# Side-chain replacements in a nanobody designed against NlpE

Our target was the archaeal copper resistance protein NlpE, possibly a single domain of it: MMGNSSEGIEGKWMMTDANIINEDGSVNQEASDYYGVSVEGASWMEFSPDGTFQSGDSGGIDTTLGDTTWEVSGDTLTLTSDSESMVYKFGVSGNTLTLETEVYWGNTVQIVLHRV

Our starting binder was this nanobody: DVQLVESGGGSVQAGGSLRLSCAASGKASSIYAVGWFRQAPGKEREGVAAGRTDTGITYYADSVKGRFTVSLDNAENTVYLQMNSLKPEDTALYYCAAQRMRLDYPPAQSGFAYWGQGTQVTVSS

Co-folded model of the target and the binder:
Amino acid sequence: MMGNSSEGIEGKWMMTDANIINEDGSVNQEASDYYGVSVEGASWMEFSPDGTFQSGDSGGIDTTLGDTTWEVSGDTLTLTSDSESMVYKFGVSGNTLTLETEVYWGNTVQIVLHRV
Amino acid sequence: DVQLVESGGGSVQAGGSLRLSCAASGKASSIYAVGWFRQAPGKEREGVAAGRTDTGITYYADSVKGRFTVSLDNAENTVYLQMNSLKPEDTALYYCAAQRMRLDYPPAQSGFAYWGQGTQVTVSS
């Protein structure tokens, strides 16, 4: 755990933004608008110290996939539920968590969350 | 617990059309997104198009926008890819894939965990 610590990501986070990102790192506003990329109000993620992951919205915890765990390695976050996984590049800067992942047409989506 | 079977592949001349089908069985009602991917010989697999089951929003690679259309048939648990104005560079093995995790906007490539066996599309010049 020490040296590869996940301490920065632990806790509960509220989603505040989501965008399509160009290869140079800038926001592609046209693509974001075209694909309807938006952040749903009150959407949250929680990374517990015991490796448990939960997410949800104002209606409660999302239980669709059952028990989900999180792991970090370097700048990579992996969420796992049964045989399914999602992989993100992540960064924590103060109270801001940023998740990035490649969407299937070669672009990157960036999700921004704020610590609650 | 989700099975996907593609059909509708074949050979056509450039400018022609094909319609691919992806039939879902098992726990198909829990699917959040269905995507179409393709892989040509010697190339990496790439995403082509996708649709979200909750919003109906569809997504397309730039190379197929205006030519390909994804649609859903809720009664048949089937997703279609209509491919018009086909080009030789569309030649590939086409896969459908499904995602059940709901964390992405739009659907992330890494979230597609259930895959069909693929159907071949060949476009001759």

Let's begin with the site. The target offered an aromatic cluster (Y34, Y35, Y104 and W105), which met the nanobody's framework and CDR2 loop. The CDR3 loop lay over a hydrophobic surface that included target F53, L65 and M86, and also reached the acidic E84.

Numbering runs sequentially along each chain and follows no antibody scheme. All the structures and outcomes here came from computation, with nothing measured at the bench.

## Q to R at position 99, P to V at 106, A to S at 108

With these three CDR3 replacements, the variant fell far below the starting design in silico. Binder P106 had rested on target V37, V103 and V109, and binder A108 on target T101. Afterwards, no reliable complex could be modelled. Losing proline's rigidity may have mattered, but we cannot separate the three effects.

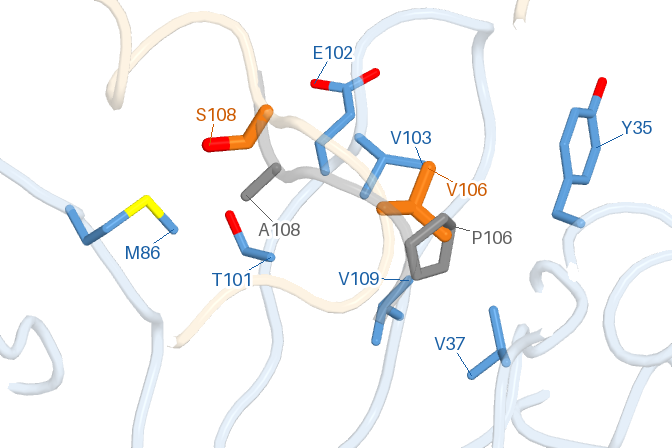
P to V at 106 and A to S at 108 (old side chains gray, new ones orange), with target residues in blue, including V37, T101, V103 and V109. Throughout, dashed lines are the polar contacts of just the one model drawn; the description keeps to bonds found in a majority of the models.

## I to H at position 57, Y to H at 105, S to D at 110

This trio outperformed the starting design in silico. At binder position 105, tyrosine had leaned on target M15, whereas histidine hydrogen-bonded to target Y88 and nestled against it and I111. Binder H57 only grazed the target, and D110 gave up serine's hydrogen bond to the backbone of target V87.

A compact polar ring plausibly suited the spot beside Y88, although no replacement can take sole credit. All three went forward in the current lead.

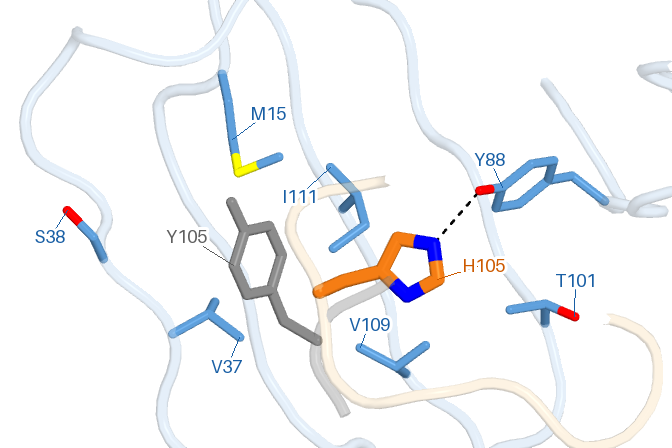
Y to H at 105, among target M15, Y88, V109 and I111.

## T to F at position 58

Phenylalanine at this CDR2 position outperformed the current lead in silico and was carried forward. Notice that neither side chain made steady contact with the target. Elsewhere, binder H57 gained a hydrogen bond to the backbone of target Y34 and contact with Y35, while the backbone of binder G47 bonded to target W105. Binder R100 lost its salt bridge to target E84. The benefit was presumably indirect, perhaps through the seating of CDR2.

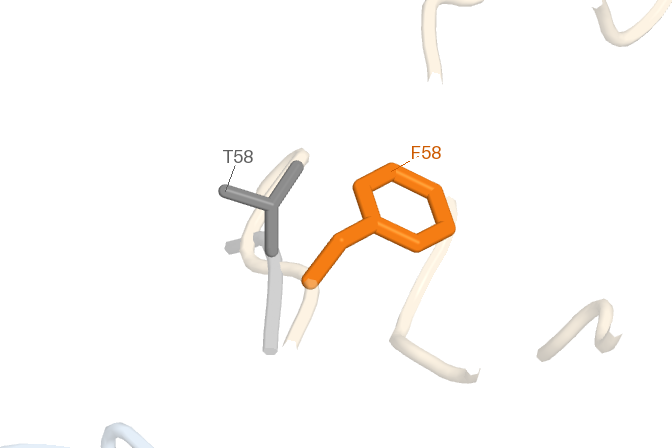
T to F at 58, with no target residue near enough to draw.

## H to Y at position 57

With tyrosine here, the variant underperformed the current lead in silico. Histidine had hydrogen-bonded to the target backbone at Y34 and G36, while tyrosine simply lay against Y34. The larger ring, lacking histidine's nitrogens, probably could not reproduce that bonding geometry.

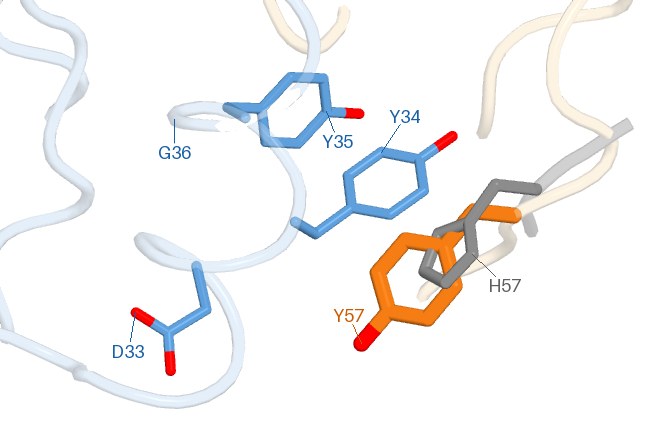
H to Y at 57, beside target Y34, Y35 and G36.

## Y to L at position 59, D to V at 110, Y to S at 114

In silico, this combination underperformed the current lead by a wide margin, and no dependable binding arrangement emerged. Binder Y59 had sat among target Y34, Y35 and W105, whereas the other two residues hardly reached the target. That makes the lost ring at 59 a reasonable but unproven suspect.

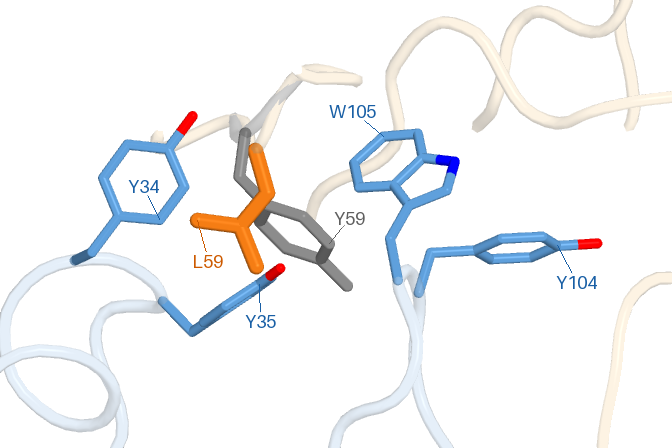
Y to L at 59, overlaid on the earlier design's pose near target Y34, Y35, Y104 and W105.

## Q to L at position 109

Leucine at this position underperformed the current lead in silico. Glutamine had paired backbone to backbone with target E102. With leucine, that bond moved to target V103, and binder F37 lost contact with target Y104. Leucine did find hydrophobic neighbours in target V103, Y104 and W105, but apparently at the price of shifting the loop.

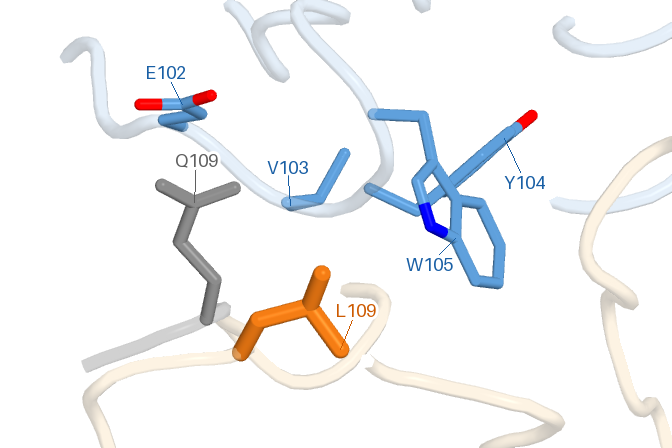
Q to L at 109, alongside target E102, V103, Y104 and W105.

## Y to F at position 59, Q to E at 99, M to Y at 101

These replacements left the variant far behind the current lead in silico, without a credible docked structure. Binder M101 had fitted against target L65, L79 and E84, where a rigid ring may be awkward. Glutamate at 99 could also have been repelled by target E84. Neither idea was tested alone.

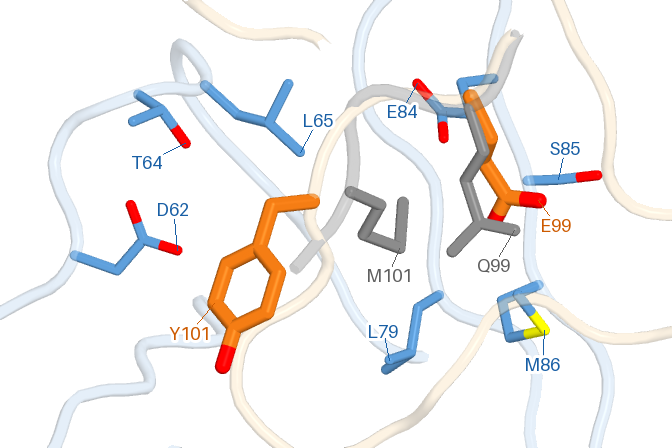
M to Y at 101 and Q to E at 99, overlaid on the earlier design's pose near target L65, L79, E84 and M86.

## D to Y at position 104, H to Y at 105, Y to K at 114

This variant greatly underperformed the current lead in silico. Two hydrogen bonds disappeared, from binder D104 to target S43 and from binder H105 to target Y88. The new tyrosine at 104 reached target M15, but the one at 105 merely brushed target V109. Together, two bulky rings seemed a poor exchange for smaller polar groups.

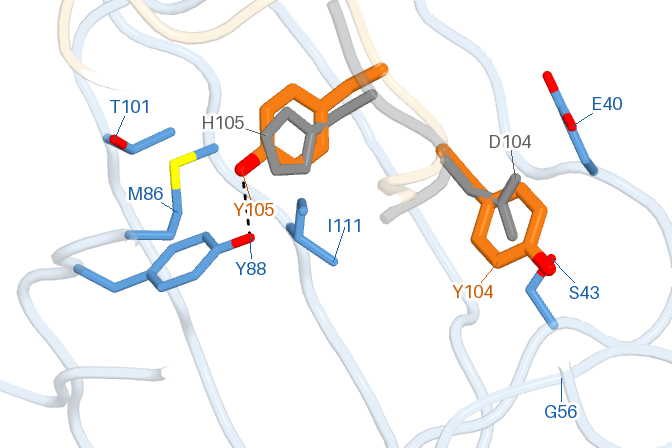
D to Y at 104 and H to Y at 105, with target S43, Y88 and I111.

## R to S at position 102

Serine alone was enough to underperform the current lead heavily in silico. Arginine had lain against target D62, where its length and positive charge plausibly suited the acid. Serine held no steady contact, and binder G47 and H57 lost their hydrogen bonds, suggesting a disturbance well beyond CDR3.

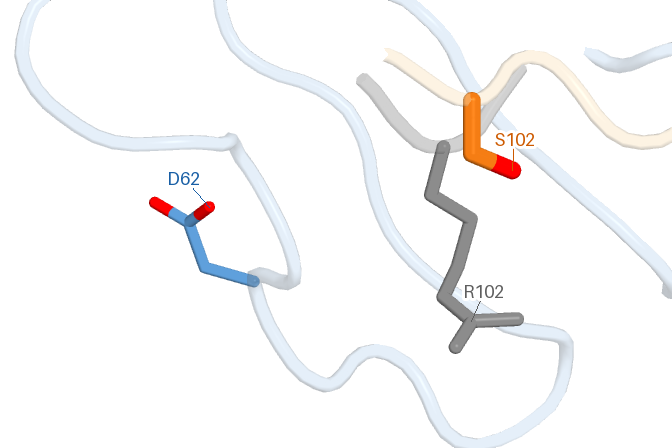
R to S at 102, near target D62.

## R to K at position 100

Swapping in lysine put the variant far below the current lead in silico. Arginine had hydrogen-bonded to the backbone of target T64 and rested on L65, but with lysine the binder could not be placed reliably. Both are positive, so arginine's flat, hydrogen-bonding guanidinium group probably offered more than charge.

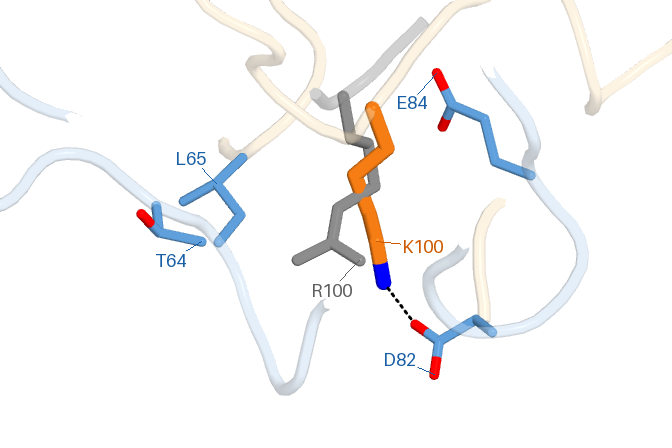
R to K at 100, with target T64, L65, D82 and E84.

## P to A at position 107

Alanine here underperformed the current lead sharply in silico. Both residues only skimmed target V103, so their direct contacts did not explain it. Binder G47 and H57 again lost hydrogen bonds, hinting that proline's constrained backbone had helped position the binder.

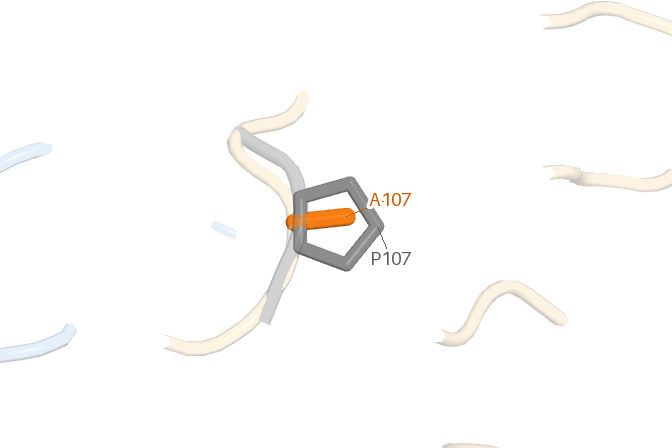
P to A at 107, with no target residue within drawing range.

## Y to F at position 59, R to P at 102, H to N at 105

The current lead far outperformed this variant in silico, and no trustworthy complex was predicted. The old residues had engaged three parts of the target: the aromatic cluster, D62 and the surface around Y88. Proline might also have bent CDR3, but the cause remained unresolved.

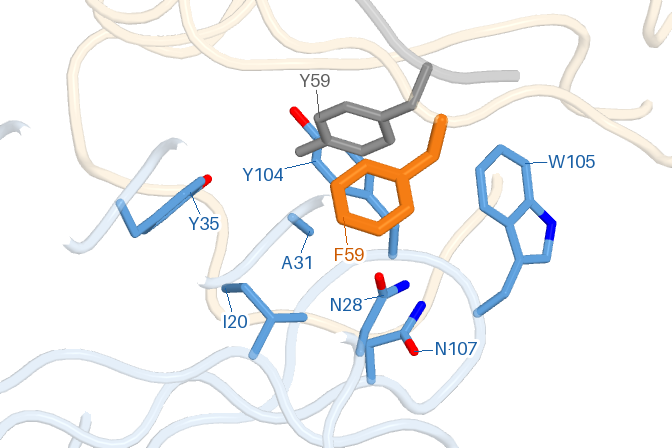
Y to F at 59, with target I20, Y35, Y104 and W105.

## R to S at position 52, Y to W at 59, R to K at 102

Together these replacements underperformed the current lead severely in silico. Binder position 52 lost its salt bridge to target E40, and lysine at 102 scarcely reached target D62. Tryptophan kept target Y35 but traded Y34 and W105 for I20 and A31. Any of these shifts could have contributed.

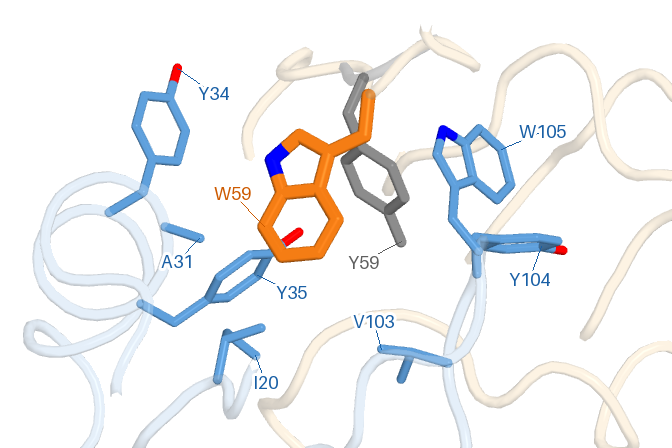
Y to W at 59, among target I20, A31, Y34, Y35 and W105.

## P to L at position 107

The leucine variant trailed far behind the current lead in silico, with no convincing placement on the target. Since a small and a large hydrophobic replacement both fared poorly, proline's likely role was shaping the loop.

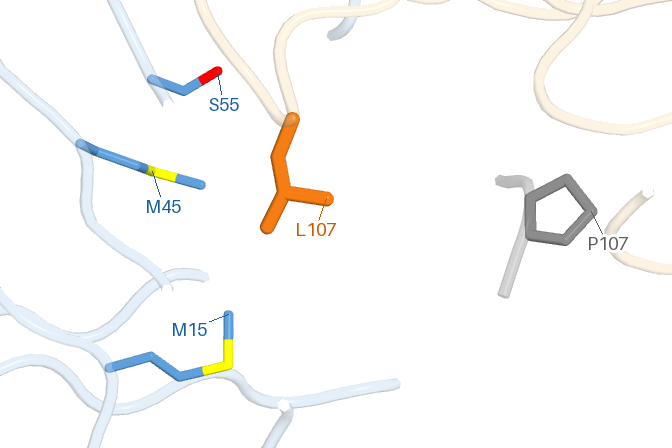
P to L at 107, overlaid on the earlier design's pose with target M15, M45 and S55.

## S to N at position 30

Asparagine in CDR1 roughly matched the current lead in silico and was not kept. Like serine, it only grazed target T64. A salt bridge appeared between binder K27 and target D82, with no clear net benefit.

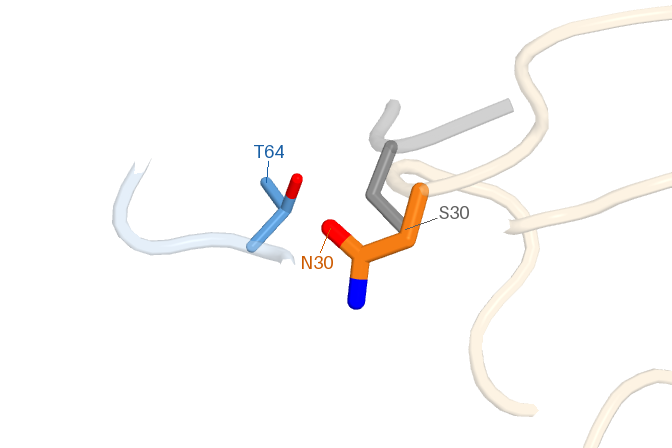
S to N at 30, near target T64.

## S to A at position 30

Alanine also ran about level with the current lead in silico, so serine stayed. It made somewhat fuller contact with target T64, but this peripheral position seemed indifferent among the three side chains.

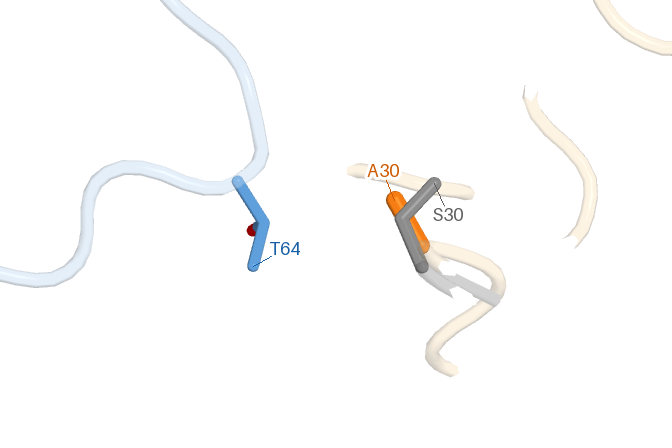
S to A at 30, beside target T64.

## A to M at position 108

Methionine at this position underperformed the current lead in silico. It retained alanine's contacts with target M86 and T101 and added V87, so more contact did not mean a better design. Perhaps alanine let the loop sit with less strain, although the contacts did not settle that.

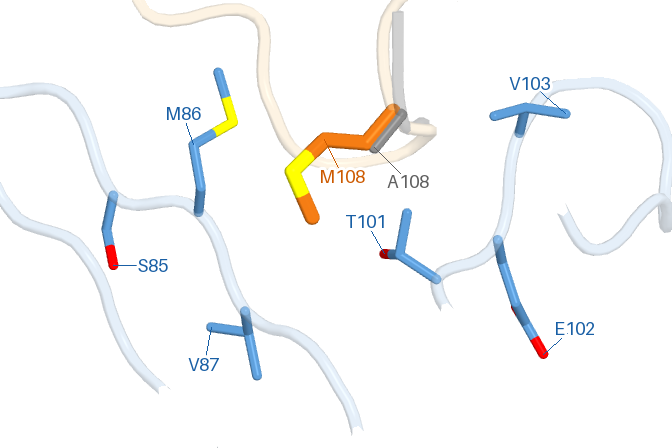
A to M at 108, with target M86, V87 and T101.

## The resulting design and what the target favored

The best design carried I to H at position 57, T to F at 58, Y to H at 105 and S to D at 110. It far outperformed the starting nanobody in silico, and its interface was modelled with confidence.

Here is its sequence: DVQLVESGGGSVQAGGSLRLSCAASGKASSIYAVGWFRQAPGKEREGVAAGRTDTGHFYYADSVKGRFTVSLDNAENTVYLQMNSLKPEDTALYYCAAQRMRLDHPPAQDGFAYWGQGTQVTVSS

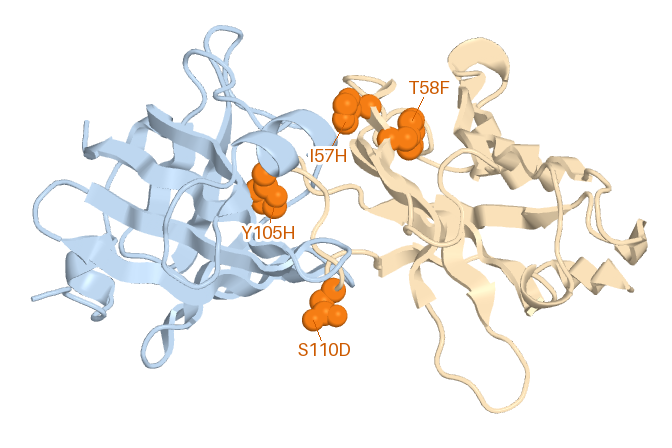
The whole final complex, with the target pale blue, the binder pale orange and the side chains that differ from the start as orange spheres.

So what did this target want? Around its aromatic cluster, the predictions favored a binder with histidine at 57 to hydrogen-bond the target backbone, and phenylalanine at 58, apparently as indirect support. The best design also kept tyrosine at 59 among the target's rings and arginine at 52 opposite target E40, though neither was varied alone.

In CDR3, the predictions favored arginines at binder positions 100 and 102, facing target T64 and D62, along with proline at 107, a small alanine at 108 and glutamine at 109, paired with the backbone of target E102. Binder M101 and L103 covered the hydrophobic surface, while D104 and H105 supplied hydrogen bonds to target S43 and Y88. The case for those four rested on modelled contacts and, at most, combined replacements.

The predictions argued against shortening the CDR3 arginines, replacing the proline at 107, adding bulk at 57 or 108, or putting leucine at 109. They favored compact hydrogen-bonding groups beside hydrophobic contacts, on loops that kept their shape.